# Nanobody side chains against the bacterial regulatory protein AsnC

Target, AsnC: MDHHFHIDNLDRKIINLLNTNARMPFVEVARRCKVSGAAIHQRVAKMEEAGVIAGSSLRLNPKGVGYQTCAFIGIQVNLTTTSTHDEVFKKIRKIPEIVECHHISGKYSLLVKLFTRNNEHLKQVIVEQIQSIPEITFTETFISLETGFERELGI

Starting nanobody (numbered sequentially, with no antibody scheme): QVQLVESGGGLVQAGGSLRLSCAASGSISHIYASGWYRQAPGKERELVAAITSDGRIKYADSVKGRFTISRDNAKNTVYLQMNSLKPEDTAVYYCNFADLREIGDGLLSYSYWGKGTPVTVSS

This is the structural model for those sequences.
Amino acid sequence: MDHHFHIDNLDRKIINLLNTNARMPFVEVARRCKVSGAAIHQRVAKMEEAGVIAGSSLRLNPKGVGYQTCAFIGIQVNLTTTSTHDEVFKKIRKIPEIVECHHISGKYSLLVKLFTRNNEHLKQVIVEQIQSIPEITFTETFISLETGFERELGI
Amino acid sequence: QVQLVESGGGLVQAGGSLRLSCAASGSISHIYASGWYRQAPGKERELVAAITSDGRIKYADSVKGRFTISRDNAKNTVYLQMNSLKPEDTAVYYCNFADLREIGDGLLSYSYWGKGTPVTVSS
């Protein structure tokens, strides 16, 4: 599956332009890159096919939509012979307040990022949705007191 | 080091009643919530009823009006009174205690599960 795909200097310029504005018309991308629109279309399509471009989405300000609390939770699990990390991922994926879930190294099996309306809502998510998952035995929550910065991967 | 022991399950005819109890042994210092979940064969475990330390109660829609959760804090025991039982209530019933502790600006949580008590409702 993972075929050897090289990102050249033109590909990098296209990515950086679309990272700043995913709605930039390909004619404008072509103008700034000094190539044809067909060249941009072909390169973007190739990067999408290879999975280098995974998609685009709106970037929301959580506080602007009523989410005042950002938190990270380290999760310890106890897996049985019939349970896997993928099965726990599936259960965690159902929790809409959780926006990232990673299988990590170290003393926790999973690390999640979530947004809640407030600290009371955070406690409810922990107890009612996370702890209700039978494989989960222990969590430690780190409340983000201030976001210093957050940005997409640049190249 | 904390053990939960469920009791009160068994076989009962449709329309009948059962009272489940779950006692926690060992040291639980900061109980936030306790409750009952159930898991029928081939199904995921689902909430039946929960009660928080400040007295808030939640029921699954499928059991409202038929089941009543209560607790005895002095005994660290949670109860589920199940009335008007239906064959669809057949499952293994698990009790759960949630321990939630504030440490600085963070939270630690522990979840304790019982081994389960089978309930079978015959038609």
């Amino acid at each position: 599956m993972d075929h050897h795909f090289h990102i050249d200097n033109l590909d990098r310029k296209i990515i950086n332009l679309l990272n700043t504005n995913a709605r930039m018309p390909f004619v404008e991308v072509a103008r700034r890159c000094k190539v044809s629109g067909a060249a941009i279309h072909q390169r973007v399509a190739k990067m999408e096919e290879a999975g280098v471009i995974a998609g685009s989405s709106l970037r929301l300000n959580p506080k602007g939509v009523g989410y005042q609390t950002c938190a990270f939770i380290g999760i310890q699990v106890n897996l049985t012979t019939t349970s896997t990390h993928d099965e726990v991922f599936k259960k965690i994926r159902k929790i809409p307040e959780i926006v990232e879930c990673h299988h990590i190294s170290g003393k926790y099996s999973l690390l999640v990022k979530l947004f809640t309306r407030n600290n009371e809502h955070l406690k409810q998510v922990i107890v009612e949705q996370i702890q209700s998952i039978p494989e989960i035995t222990f969590t430690e929550t780190f409340i983000s007191l201030e976001t210093g910065f957050e940005r997409e991967l640049g190249i | 080091q904390v053990q939960l022991v469920e009791s009160g399950g068994g076989l009962v005819q449709a329309g009948g009643s059962l009272r489940l109890s779950c006692a926690a042994s060992g040291s639980i210092s900061h109980i936030y919530a306790s409750g009952w979940y159930r898991q029928a064969p081939g199904k995921e475990r689902e909430l039946v009823a929960a009660i928080t330390s400040d007295g808030r109660i939640k029921y699954a829609d499928s059991v409202k009006g038929r089941f009543t959760i209560s607790r005895d804090n002095a005994k660290n025991t949670v109860y589920l009174q199940m009335n008007s039982l239906k064959p669809e209530d057949t499952a293994v019933y698990y009790c759960n205690f949630a321990d939630l502790r504030e440490i600085g600006d963070g939270l630690l949580s522990y979840s304790y599960w019982g081994k389960g008590t089978p309930v079978t409702v015959s038609s």

Every structure and every change in binding here is computed rather than measured.

## CDR3 along the target's strand

The first step is S109I, in the nanobody's CDR3. S109 rests against target Q131 and hydrogen-bonds to target T139, including a bond between their backbones. Variant S109I has far lower predicted affinity than the parent sequence, meaning the best design so far, which stays in place until something beats it. No reliable bound structure emerges. Isoleucine lacks the hydroxyl and adds branched bulk, either of which could disturb the pairing.

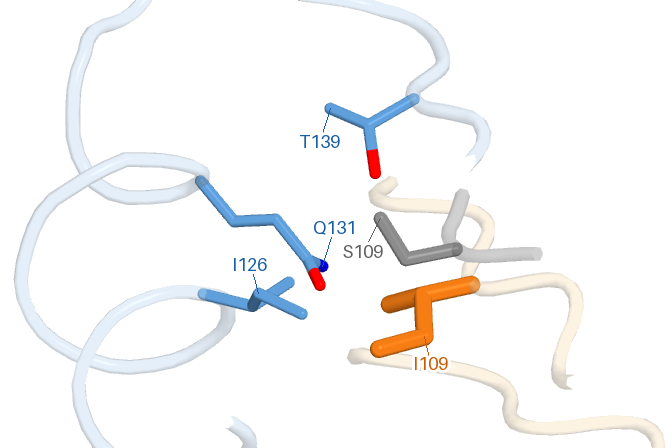
S109I overlaid on the parent's pose near target I126, Q131 and T139, with the old side chain gray, the new one orange and target residues blue. Each close-up shows one of several predicted models, with close polar atoms joined by dashes; a bond that most other predictions lack is treated as absent in the text.

Next comes E102R/L108M/Y110L. Binder E102 forms a salt bridge with target K123, L108 lies against target F138 and E140, and Y110 touches F138 while its backbone bonds to Q131. What happens to predicted binding is that it drops sharply, leaving no dependable pose. Arginine facing lysine could be repulsive, but the three replacements can't be judged separately.

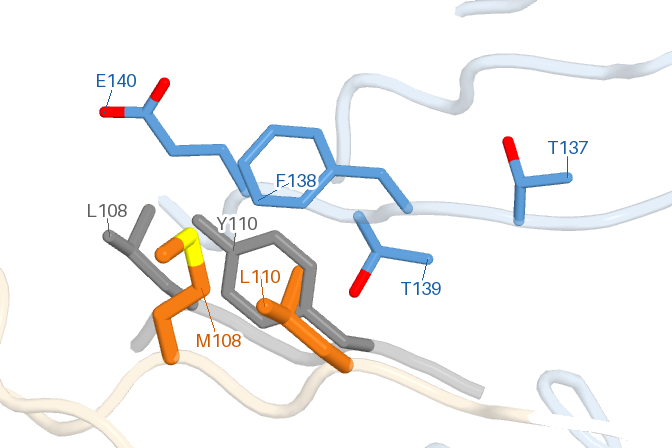
L108M and Y110L on the parent's pose, beside target T137, F138, T139 and E140.

S111H changes a serine that sits against target Q131, hydrogen-bonds to that residue's backbone and pairs backbones with target T137. For binding to the target, it is predicted to be very harmful. The complex can't be modelled with confidence; an imidazole ring may be too large this close to the target's main chain.

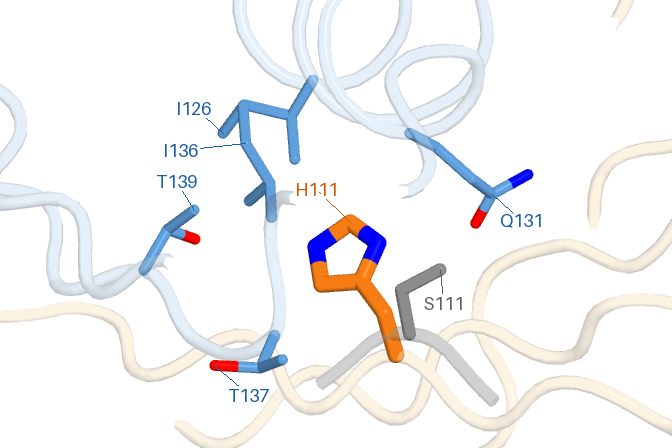
S111H with target Q131, I136, T137 and T139.

L107T replaces a leucine that reaches target L122 and K123 on the helix and T141 on the strand, where it also makes a backbone hydrogen bond. This variant's computed affinity is far below that of the parent sequence, and its placement is uncertain. Short, polar threonine probably can't fill the space between helix and strand.

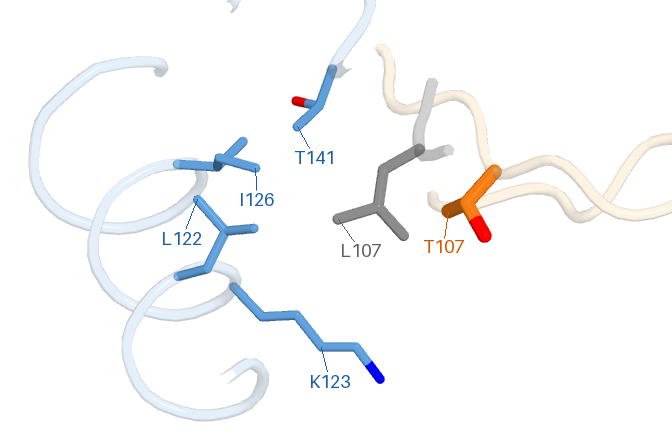
L107T superimposed on the parent's pose among target L122, K123, I126 and T141.

E102G/L108F/S109P alters the binder's salt bridge to target K123, its packing on F138 and E140, and its pairing with T139. Predicted binding goes down steeply, with no trustworthy pose. Proline has no backbone NH to offer a neighboring strand, so it is a plausible culprit, though it isn't tested alone.

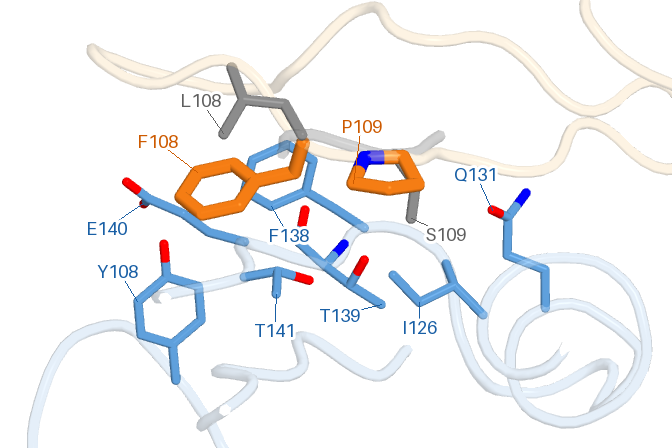
S109P and L108F on the parent's pose, near target F138, T139, E140 and T141.

## The helix face and the strand beside it

In Y32I/D99Y/L108F, the old CDR1 tyrosine leans on target V127, D99 grazes target Q131, and L108 covers F138 and E140. The combination is predicted to be harmful to binding. Binder I32 and F108 keep their predecessors' partners, and Y99 adds a backbone hydrogen bond to Q131. Elsewhere, binder R56 switches its salt bridge from target E120 to E128, and binder A98 loses its packing on V127. These shifts don't clearly explain the decline.

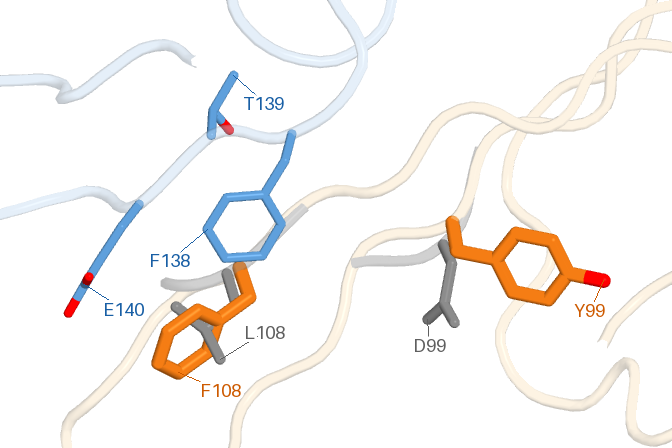
L108F and D99Y, shown with target F138, T139 and E140.

R56S/D99G/S111T involves the CDR2 salt bridge to target E120, the light touch on Q131, and the serine held against Q131 and T137. The variant has much lower modelled affinity than the parent sequence and no convincing bound arrangement. A lost charge pair, a looser loop or crowding by threonine's methyl could each contribute.

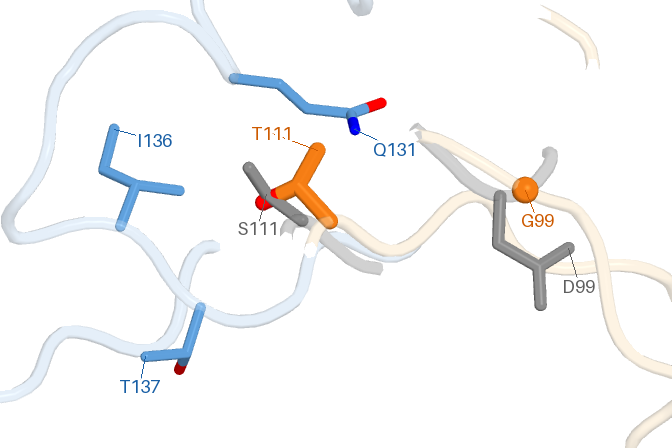
S111T and D99G laid over the parent's pose near target Q131, I136 and T137.

A98R/L108R/S109N replaces the binder residues lying on target V127, on F138 and E140, and on Q131 and T139, respectively. What happens to computed binding is that it falls a long way. Without a reliable structure, I can only suspect that two long, charged side chains suit these largely greasy contacts poorly, or that asparagine crowds serine's spot.

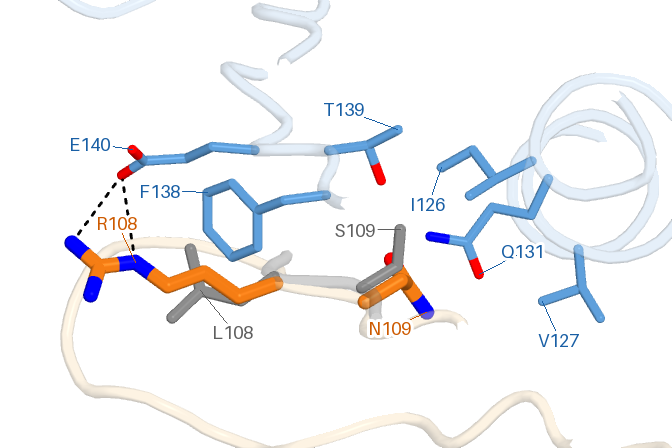
S109N and L108R near target V127, Q131, F138, T139 and E140.

L107Y returns to the leucine lodged against target L122, K123 and T141. For binding, this replacement is predicted to be beneficial, and it joins the parent sequence. Tyrosine keeps those partners and the backbone bond while also reaching target I126. The ring probably fills the gap between helix and strand more completely. The gain comes even though binder E102 loses its salt bridge to K123 and binder A98 eases off V127.

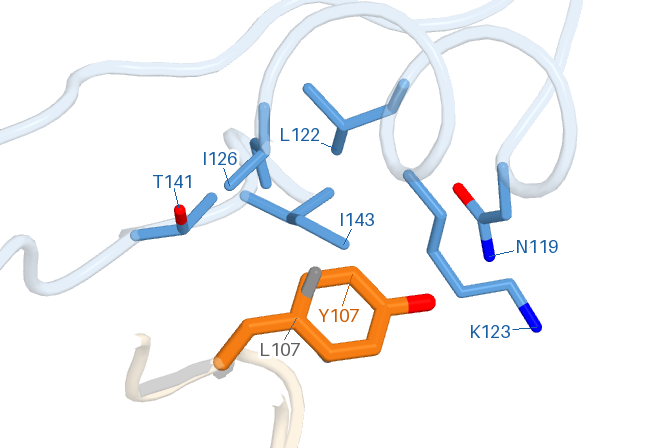
L107Y among target L122, K123, I126, T141 and I143.

Y32F/L100G/L108G follows. Binder Y32 contacts target V127, L100 now lies on K123 and V127, and L108 sits on F138 and E140. Predicted affinity is far lower than for the parent sequence, and no pose is credible. Swapping two leucines for glycines removes hydrophobic surface and loosens CDR3, which seems likelier to matter than the lost tyrosine hydroxyl.

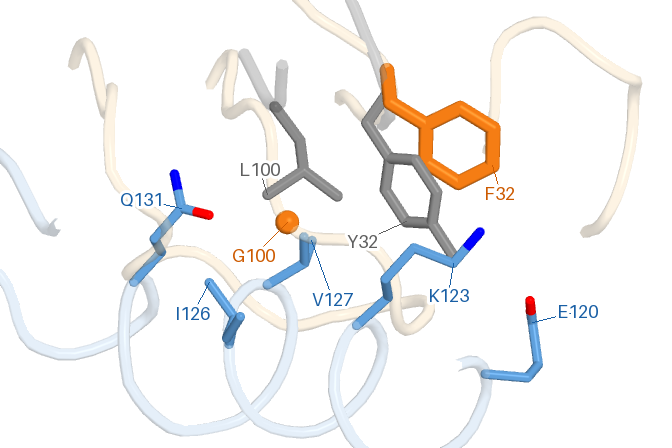
Y32F and L100G placed on the parent's pose by target K123, I126, V127 and Q131.

## Around target T139 and T141

S109E acts on the serine that still hydrogen-bonds to target T139 and pairs with its backbone. Binding goes down heavily in the prediction, and the nanobody finds no well-defined position. Glutamate would bring both length and charge into what looks like a tight site.

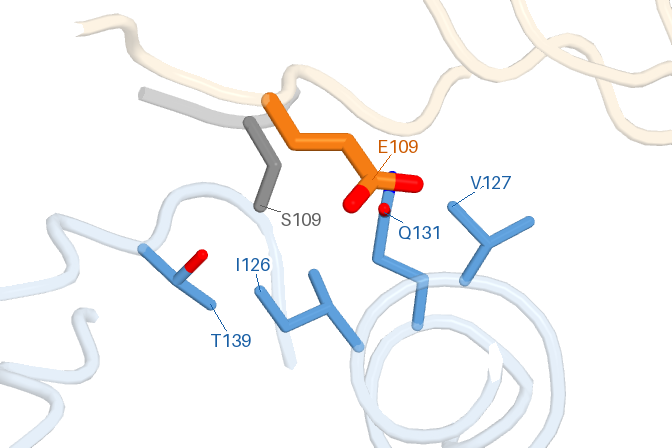
S109E on the parent's pose, next to target I126, V127, Q131 and T139.

S109Q puts a neutral amide in place of that same T139-bound serine. For target binding, it is predicted to be strongly detrimental. Q109 keeps the bonds to T139 and reaches target I126, but binder Y110 and S111 lose their hydrogen bonds to Q131, and S111 stops packing there. The longer side chain seems to dislodge its neighbors. Since hydrophobic, charged and neutral polar replacements all fare badly alone, serine's small size is probably what counts.

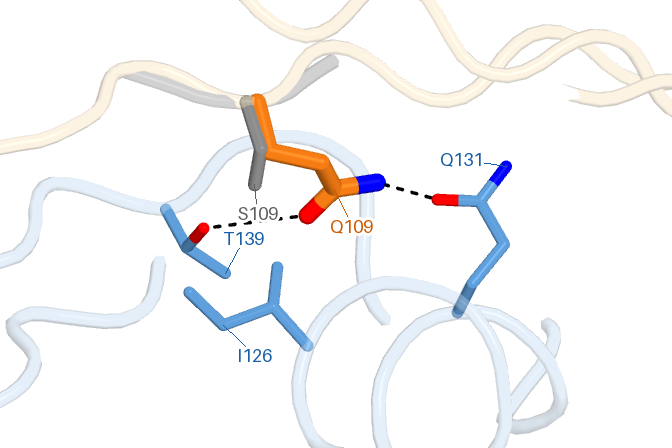
S109Q with target I126, Q131 and T139.

Y32H/Y107W/Y110I changes three binder tyrosines: one on target V127, one against L122, K123, I126 and T141, and one on F138 with a backbone bond to Q131. The variant's predicted affinity is lower than that of the parent sequence. H32 and I110 preserve the old contacts, while W107 gains target I143 but gives up L122 and I126. The indole may fit less deeply against the helix, although nothing isolates its effect.

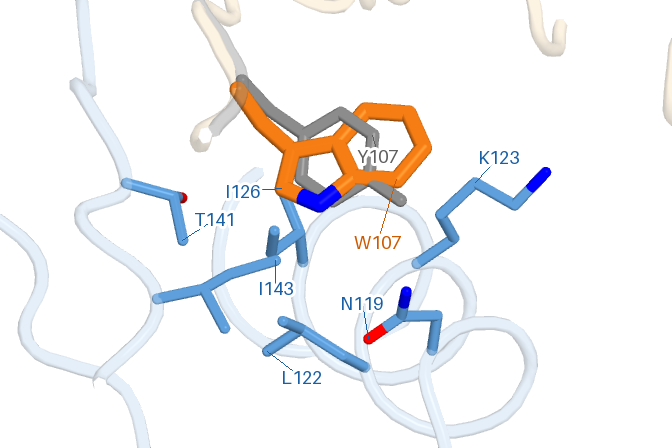
Y107W among target L122, K123, I126, T141 and I143.

G106S adds a side chain where the binder only brushes target T141. What happens to predicted binding is that it stays about level, so glycine is retained. S106 hydrogen-bonds to the T141 backbone, and binder S109 picks up a bond to Q131. Such bonds may do little more than replace ones made with water.

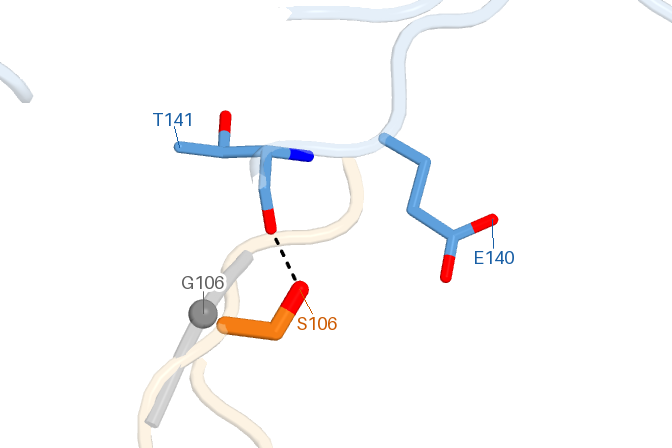
G106S beside target E140 and T141.

## Target V127 and Q131, and the outer side of CDR3

A98I replaces an alanine that by now makes only faint contact with target V127 and Q131. The replacement is predicted to help binding and is carried forward. Isoleucine packs against both residues, probably filling room that a methyl leaves empty. The hydrogen bonds around Q131 also rearrange: binder S109 gains bonds there, while Y110 and S111 lose theirs.

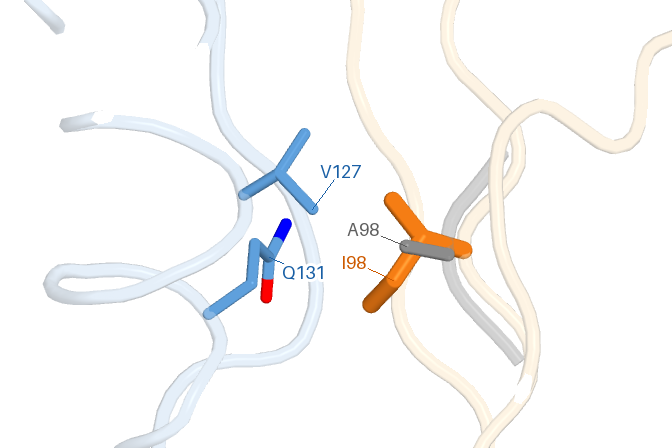
A98I with target V127 and Q131.

In D105E/Y107L/Y110W, binder D105 starts out against target L145, Y107 against L122, K123, I126 and T141, and Y110 against F138. This variant has a computed affinity similar to that of the parent sequence and isn't adopted. E105 and W110 keep the same partners. L107 retains its backbone bond but packs only on L122, and the salt bridge from binder E102 to K123 returns. Gains elsewhere may offset the missing tyrosine ring.

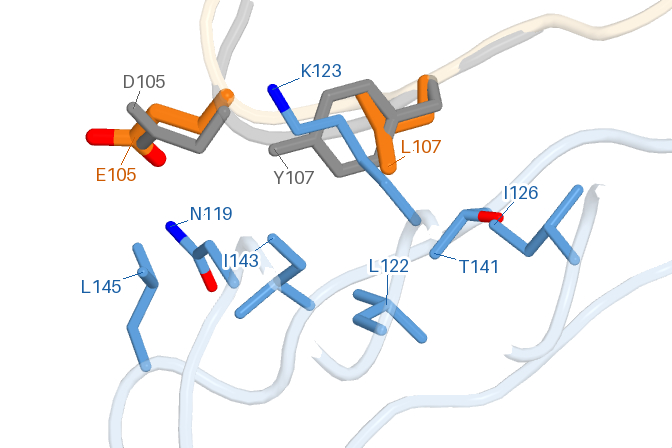
Y107L and D105E near target L122, K123, I126, T141, I143 and L145.

E102D/D105N/Y110R changes a glutamate with no consistent target partner, the aspartate on target L145 and the tyrosine on F138. Predicted binding goes up, and all three replacements are kept. D102 remains unengaged, N105 trades the L145 contact for a backbone hydrogen bond with target I143, and R110 still lies on F138. Binder S109 loses one bond to T139 but keeps the backbone pairing. Longer strand pairing is a reasonable explanation, though no single replacement can take the credit.

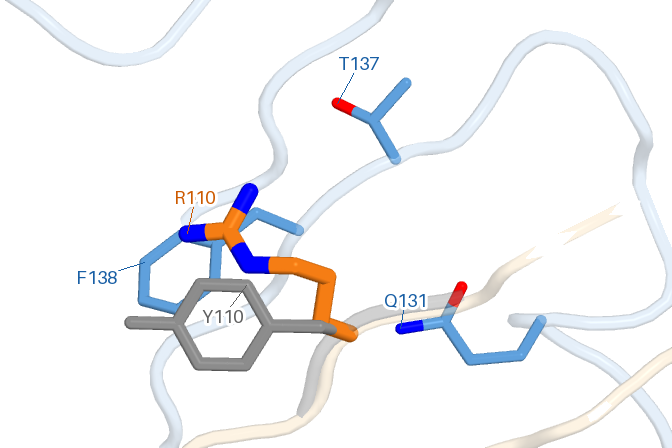
Y110R near target Q131, T137 and F138.

## The interface as a whole

The best design carries A98I/E102D/D105N/L107Y/Y110R. It is predicted to bind far better than the starting nanobody, with moderate confidence in the modelled interface.

Its sequence: QVQLVESGGGLVQAGGSLRLSCAASGSISHIYASGWYRQAPGKERELVAAITSDGRIKYADSVKGRFTISRDNAKNTVYLQMNSLKPEDTAVYYCNFIDLRDIGNGYLSRSYWGKGTPVTVSS

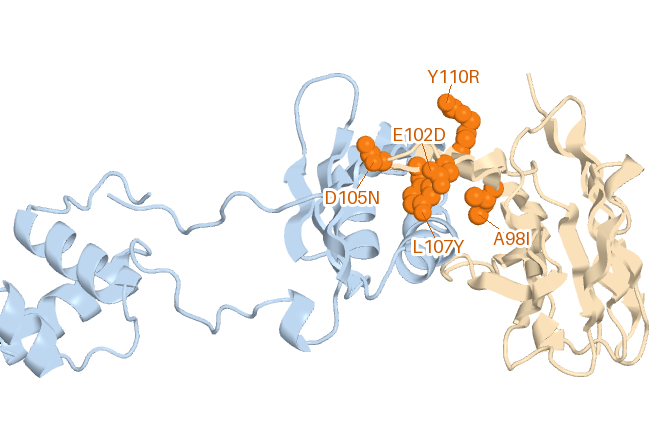
The final complex, with the target pale blue, the binder pale orange and side chains that differ from the start as orange spheres.

The predictions favor a CDR3 that runs along the target's strand, with the backbones of binder 105, 107, 109 and 111 bonded to target I143, T141, T139 and T137. Keep serine at 109 and 111, since every variant with something larger at either position is predicted to bind far worse.

Extra bulk pays off against the helix. The two gains traceable to single replacements are tyrosine at binder 107, against target L122, K123, I126 and T141, and isoleucine at binder 98, against V127 and Q131. Binder Y32 and L100 complete that face, while framework Y37, R45 and W113 cover target S132 and P134.

Over target F138, leucine is the best-supported choice at binder 108. Position 110 looks more permissive, since tyrosine, isoleucine, tryptophan and arginine all keep that contact. The starting salt bridges are not among the best design's main contacts, so packing and backbone pairing appear to matter more. Avoid a short polar residue at 107, and be wary of proline in the paired strand or glycine in place of the packing leucines, though those two warnings rest on combined replacements.